User: The target is a VRR-NUC domain-containing protein from Lactobacillus: MRRVRRKNNLEHQIQSDITAVLRLHRCEVHRMNVGLFYTKDGRRVRTGVEPGFPDLFGVKLDNQKAFMIEVKTPTGKIQPSQINFHHMLMHNNVIHGIARSMDDALKIVDEELVGYGYPDTKDTLWL

The starting design is a 64-residue minibinder: MRKRLSAGAILEMIKLIEIFAEALKEAIKNGGSKEEIEALAKFLDKMIEIIERAIERNKRLKKR

Folding the sequences together gives this model.
């Protein structure tokens, strides 16, 4: 089958749910799915090294703080390039995290968490 | 009434642009793949687009 759906349908649904709940929660939210192209046969181009930047960018309208959210299914794995961007965001004290549900996303945004859900954040020197 | 982004929010977006521009610079210096470099450039382009739309939205909502 030449037309392969590479995105997880569940992940896409979770991302849509998170986007909707955050917009109702007084956030401006944008999808950062840049650089995606379709070939002549309709296949999405996501080959090679992914840059690792989070799926969603948003701004809290009440205090103008920016945040970034990586969306994953409950069993989704964290890729090496995502760890690199996570460390960069930690160093710059940017609100960000992994959301596997709407509750995760609300927690990241409401509590202004830095690095939520990343498994190798034991290095406290980042704070 | 819908979303007006403050100057503070736009400045926070600019701060993120600086962060990702540094990531792009490091990718070039460390021999990052063409795909990685292109994706970082596209991310920066998207951030600029968001800022442009916010500025235009703010101008449209301004009383004249």
């Amino acid at each position: 089958m030449r037309r392969v759906r590479r995105k997880n349908n569940l992940e896409h649904q979770i991302q849509s749910d998170i986007t909707a709940v955050l917009r109702l929660h007084r956030c401006e939210v944008h999808r950062m799915n840049v650089g995606l192209f379709y070939t002549k046969d309709g296949r999405r181009v996501r080959t090679g090294v992914e840059p690792g930047f989070p799926d969603l960018f948003g701004v809290k309208l009440d205090n103008q703080k920016a945040f970034m959210i990586e969306v994953k299914t409950p069993t989704g794995k964290i890729q090496p390039s995502q760890i690199n961007f996570h460390h960069m965001l930690m160093h710059n004290n940017v609100i960000h995290g992994i959301a596997r549900s709407m509750d995760d996303a609300l927690k990241i945004v409401d509590e202004e968490l830095v690095g939520y859900g990343y498994p190798d954040t034991k290095d406290t020197l980042w704070l | 009434m819908r979303k007006r982004l403050s100057a503070g929010a736009i400045l926070e977006m600019i701060k993120l642009i600086e962060i990702f521009a540094e990531a792009l610079k490091e990718a070039i210096k460390n021999g990052g793949s063409k795909e990685e470099i292109e994706a970082l450039a596209k991310f920066l382009d998207k951030m600029i687009e968001i800022i442009e739309r916010a500025i235009e939205r703010n101008k449209r909502l301004k009383k004249r």

How does it sit?

Advisor: Its two helices cover a largely hydrophobic surface. From the first, Met13 and Leu16 touch target Phe57, while Phe20 meets target Met68, Phe85 and Met88. From the second, Phe43, Lys46, Met47 and Ile50 gather around target Met32, and Arg57 forms a salt bridge with target Glu28. All structures and outcomes here are computed predictions, with no binding measured.

User: What does Lys46Met/Arg57Met do?

Advisor: It brings a large predicted loss. Met46 still touches target Met32, but Met57 cannot keep the salt bridge to target Glu28. Either mutation could be responsible.

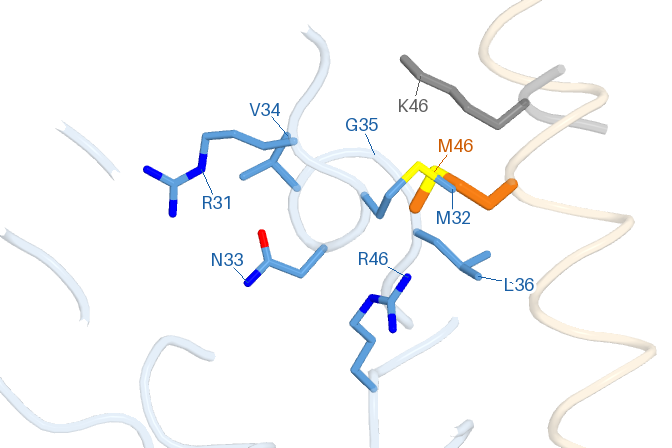
Lys46Met near target Met32 and Val34, with the old side chain gray, the new orange and target residues blue. These views use one predicted model apiece and draw its polar contacts as dashes; the text counts only contacts that most of the models share.

User: And Lys42Arg/Phe43Arg?

Advisor: This is predicted to be strongly deleterious. Arg42 gains a salt bridge to target Glu50, but position 43 loses target Met32 and Met68, keeping only Phe53. A charge probably suits that greasy patch poorly.

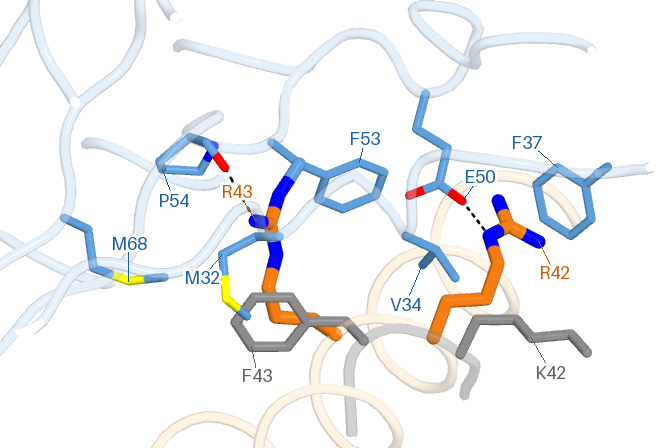
Lys42Arg/Phe43Arg beside target Met32, Glu50, Phe53 and Met68.

User: What about Ala9Lys/Lys42Asn?

Advisor: The variant is far less likely to bind, by the model. Ala9 touches target Gln64 in the starting design, but the variant cannot be placed reliably, so no new contacts explain the result.

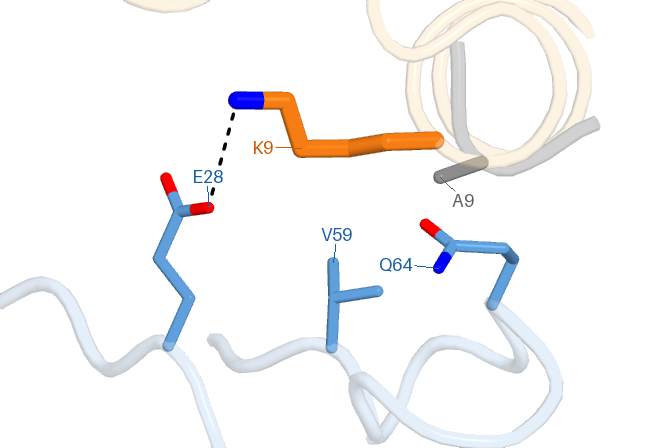
Ala9Lys near target Val59 and Gln64.

User: How does Ala9Val/Lys46Arg fare?

Advisor: It gives a large predicted gain and becomes the template, the design that further variants build on. Position 9 shifts from target Gln64 to Val59, a hydrophobic match. Arg46 keeps target Met32, adds Val34 and hydrogen-bonds to the Arg31 backbone. Binder Glu12 also gains a hydrogen bond to the backbone of target Ala66. Neither mutation can be credited alone.

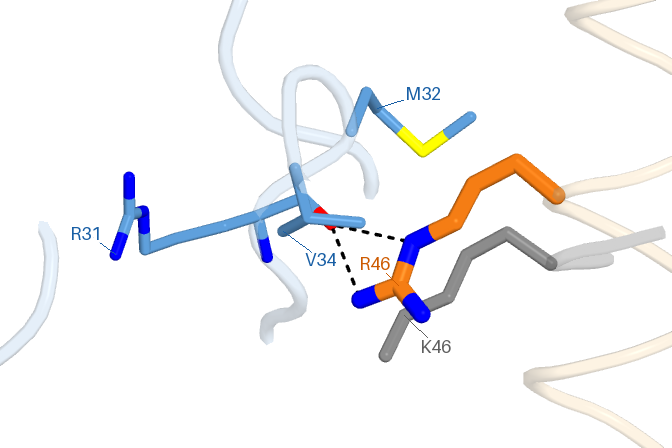
Lys46Arg with target Arg31, Met32 and Val34.

User: And Val9Ala/Ala39Leu?

Advisor: This is a much poorer predicted binder. Ala9 only grazes target Val59, and binder Glu12 loses its backbone hydrogen bond. Position 39 moves from target Pro51 to Gly52 and Phe53. Valine may help seat the first helix, though the reversal is not isolated.

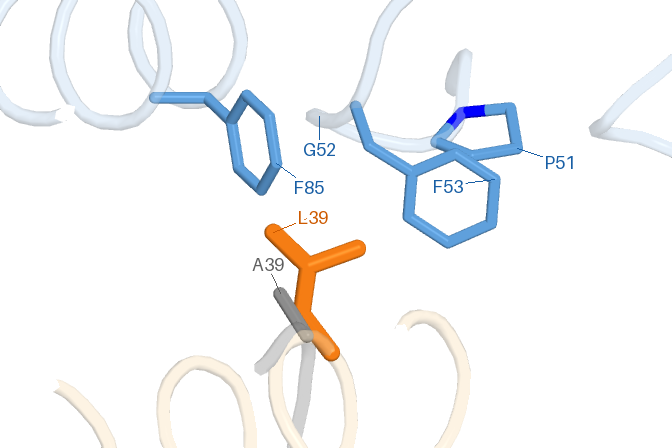
Ala39Leu beside target Pro51, Gly52 and Phe53.

User: What does Lys15Arg/Glu36Leu do?

Advisor: It is predicted to be beneficial, and both mutations join the template. Position 15 still has no lasting contact. Leu36 now brushes target Met88, and binder Leu40 gains target Phe85. Removing a charge beside these hydrophobic residues may help.

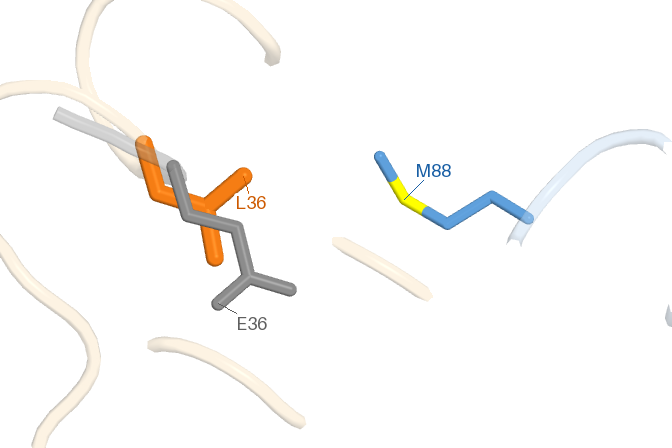
Glu36Leu near target Met88.

User: How about Val9Leu/Met13Arg?

Advisor: The pair is predicted to be severely damaging, and its pose is uncertain. The template's Val9 and Met13 rest on target Val59 and Phe57, so added bulk or charge may disrupt that fit.

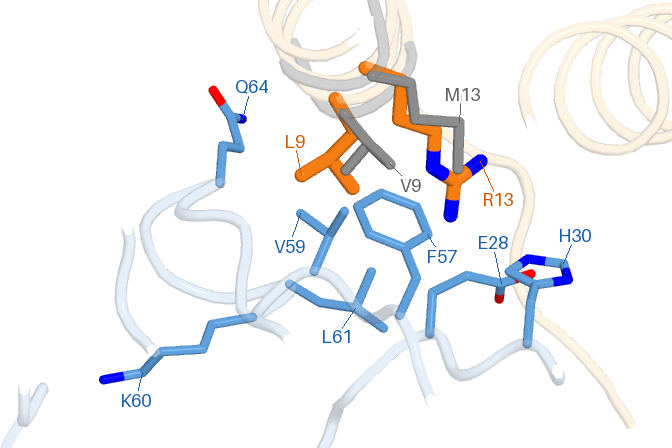
Val9Leu/Met13Arg laid onto the template's pose, near target Phe57 and Val59.

User: And Leu5Tyr/Gly8Gln?

Advisor: The predicted loss is large. Position 5 gives up target Glu28, while Gln8 settles against target Gln64, which glycine only skims. Binder Glu12 loses that same residue, suggesting competition for it.

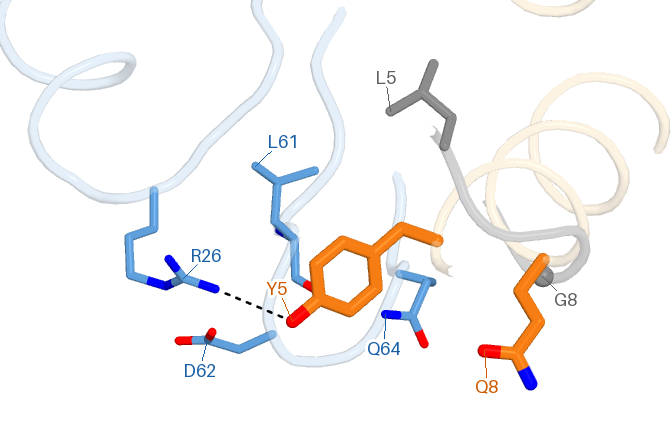
Leu5Tyr/Gly8Gln near target Leu61 and Gln64, with the old binder laid onto the new pose.

User: What happens with Leu16His/Leu36Ile?

Advisor: It is predicted to be neutral, so the template stays. His16 keeps target Ala66 and adds Phe57 and Val94, while Ile36 trades a faint touch on target Met88 for Phe85 and Trp126. The wider contact brings no evident advantage.

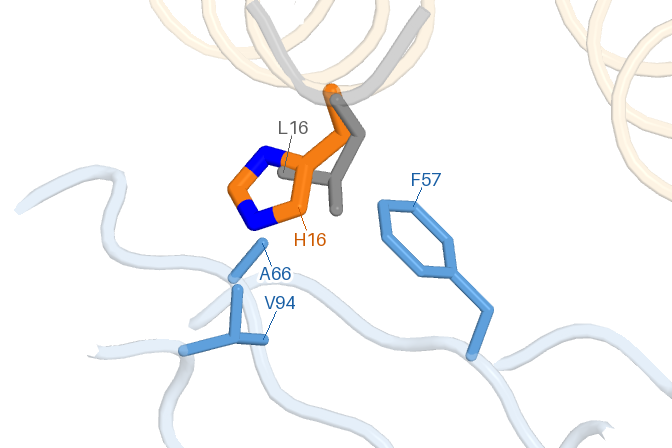
Leu16His with target Phe57, Ala66 and Val94.

User: And Gly8Tyr/Phe43Tyr?

Advisor: That makes a poorer predicted binder. Tyr8 leans on target Gln64, and position 43 keeps target Met32, Phe53 and Met68 but loses Phe85. Bulk at 8 or a hydroxyl in the hydrophobic patch could be the cost.

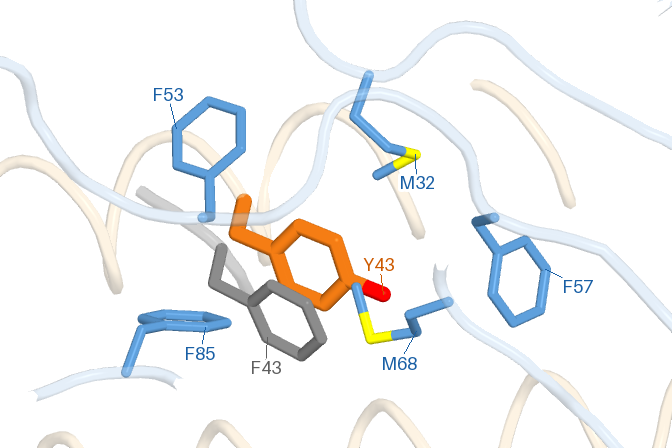
Phe43Tyr among target Met32, Phe53, Met68 and Phe85.

User: What about Met13Trp/Met47Tyr?

Advisor: By the model, it is much less likely to bind. Trp13 spreads from target Phe57 onto Glu28, His30 and Val59, and Tyr47 keeps methionine's partners. However, binder Glu12 loses target Gln64, Lys65 and its bond to Ala66, so the larger rings may displace the first helix.

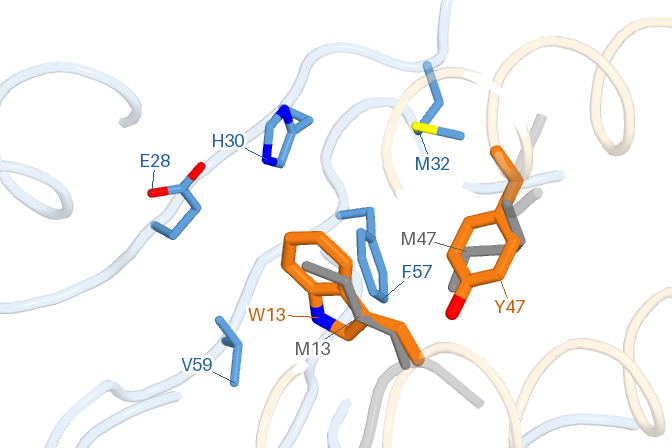
Met13Trp/Met47Tyr around target His30, Met32 and Phe57.

User: How does Lys3Tyr/Leu16Val fare?

Advisor: It is predicted to be advantageous and becomes the template. Where lysine has no stable partner, Tyr3 hydrogen-bonds to target Glu28 and lies against Leu61, a site suited to a ring with a polar tip. Position 16 switches from target Ala66 to Phe57. Binder Ala23 and Leu36 also gain target Trp126 and Phe85, respectively. Either mutation may carry the benefit.

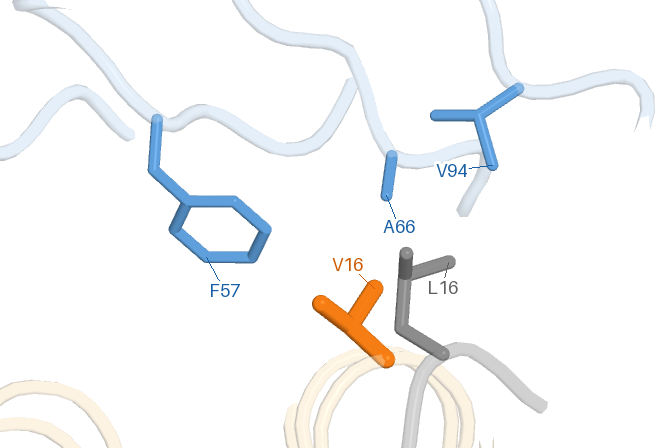
Leu16Val near target Phe57, Ala66 and Val94.

User: And Phe43Ala/Met47Leu?

Advisor: This is predicted to be tolerated, but is not carried forward. Ala43 keeps target Phe53 while losing Met32 and Met68, and Leu47 preserves contact with target Met32 and Phe57. The ring at 43 seems less important than its contacts suggest.

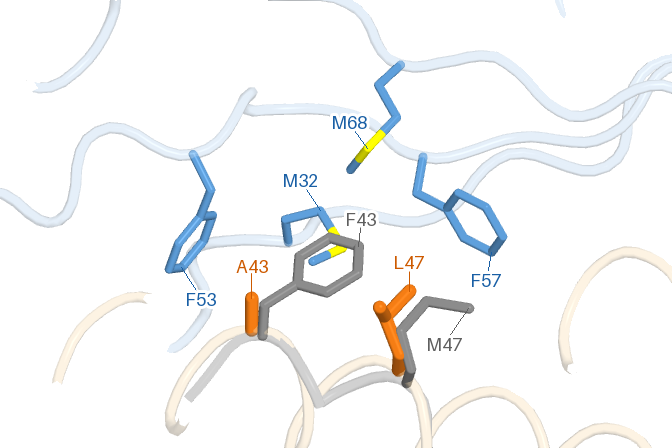
Phe43Ala/Met47Leu with target Met32, Phe53, Phe57 and Met68.

User: What does Ala23Tyr/Met47Phe do?

Advisor: It brings a predicted loss. Position 23 swaps target Trp126 for Phe85 and Met88, and Phe47 adds target Met68. Binder Leu36 loses target Phe85, perhaps crowded out by the added bulk.

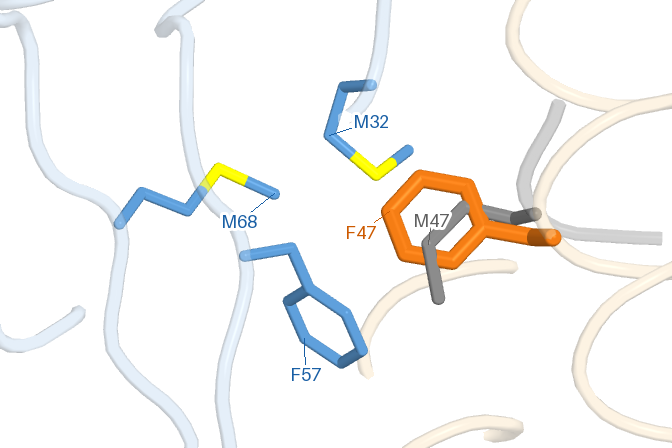
Met47Phe beside target Met32, Phe57 and Met68.

User: And Met13Leu/Leu36Val?

Advisor: The variant is predicted to be deleterious. Leu13 keeps target Phe57 but loses Val59, and Val36 no longer reaches target Phe85. Both replacements may be too short.

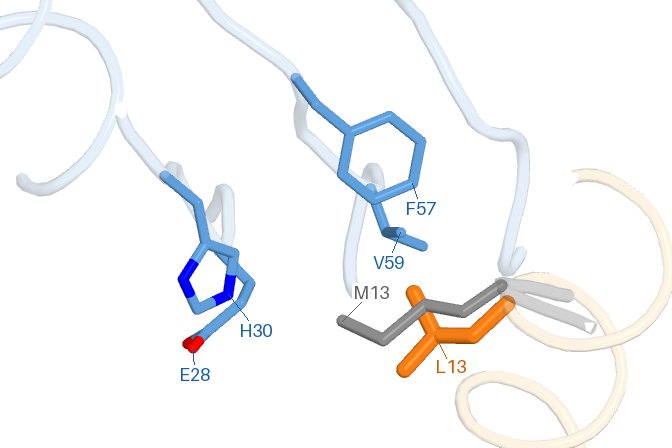
Met13Leu near target Phe57 and Val59.

User: How about Ala23Gly/Lys42Met?

Advisor: There is no clear predicted gain or loss, and the template stands. Gly23 loosens the contact with target Trp126, while position 42 moves from target Phe53 to Pro51.

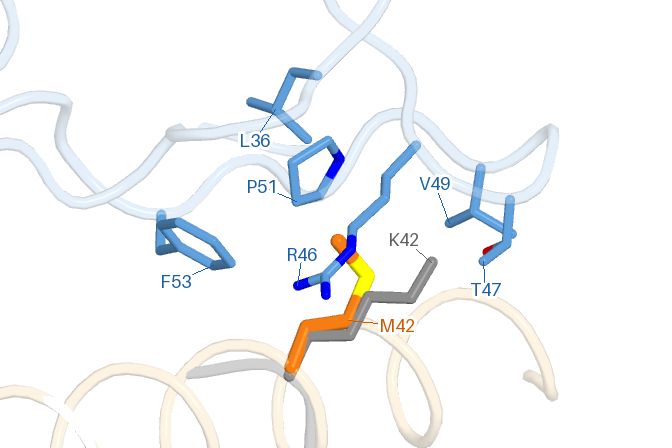
Lys42Met near target Val49, Pro51 and Phe53.

User: And Asn30Lys/Lys42Met?

Advisor: It is predicted to be neutral and is not kept. Lys30 firms up a marginal contact with target Leu127, and Met42 adds target Pro51 to Phe53. Position 42 apparently does not need its charge.

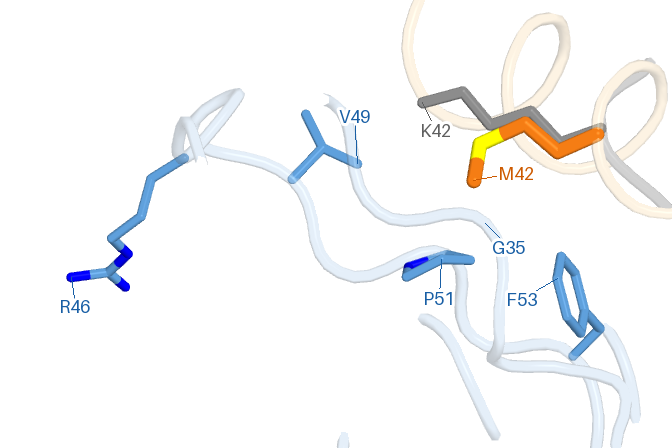
Lys42Met with target Gly35, Pro51 and Phe53.

User: What happens with Tyr3Arg/Arg57Asn?

Advisor: By the model, it is about as likely to bind, leaving the template unchanged. Arg3 still touches target Leu61, but both the hydrogen bond and the salt bridge to target Glu28 disappear. Those bonds seem dispensable here, which cautions against blaming the Lys46Met/Arg57Met result on the salt bridge alone.

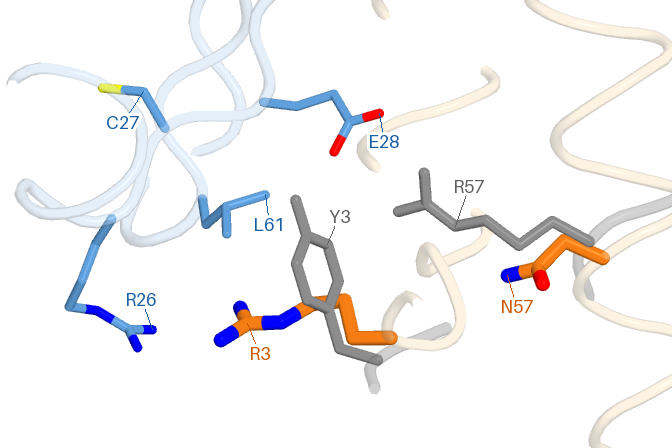
Tyr3Arg/Arg57Asn near target Glu28 and Leu61.

User: And Ala39Ser/Phe43Ala?

Advisor: The pair is predicted to be tolerated, without replacing the template. Ser39 retains target Pro51 and Phe85, while Ala43 again keeps only target Phe53, further suggesting that a small residue suffices there.

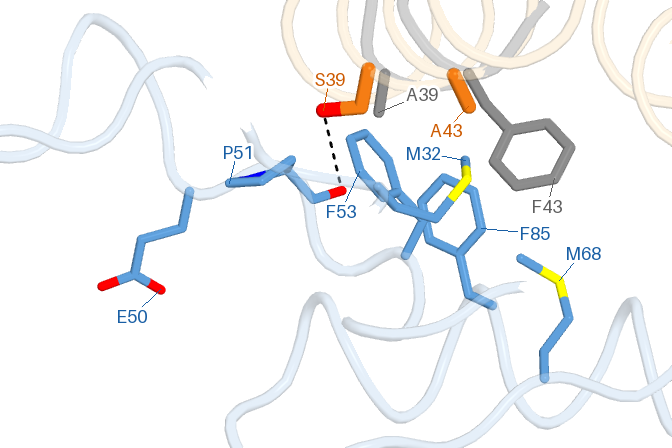
Ala39Ser/Phe43Ala among target Pro51, Phe53 and Phe85.

User: Which design comes out best?

Advisor: The one carrying Lys3Tyr/Ala9Val/Lys15Arg/Leu16Val/Glu36Leu/Lys46Arg is a far better predicted binder than the start, with a confidently modelled interface: MRYRLSAGVILEMIRVIEIFAEALKEAIKNGGSKELIEALAKFLDRMIEIIERAIERNKRLKKR

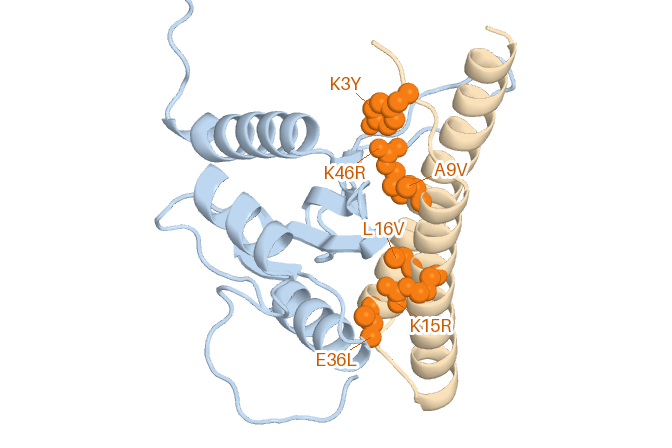
The final complex, with the target pale blue, the binder pale orange and mutated side chains as orange spheres.

User: What does this target want from a binder?

Advisor: The predictions favor hydrophobic side chains of matched size, though paired mutations leave individual roles uncertain. Binder Val9, Met13, Val16 and Met47 cover the target's Phe57 and Val59, while binder Phe20, Leu36 and Leu40 surround target Phe85. Binder Arg46 and Glu12 add hydrogen bonds to the target's backbone, and binder Tyr3 extends the interface to target Leu61.

Binder position 43 accepts phenylalanine or alanine, and the charges at 42 and 57 appear optional. The predictions disfavor variants with positive charge at 9, 13 or 43, bulk at 8, aromatic rings at 13, 23 or 47, or shorter side chains at 13 and 36 together. Extra contacts offer no assured benefit, especially when they come at the expense of those made by binder Glu12.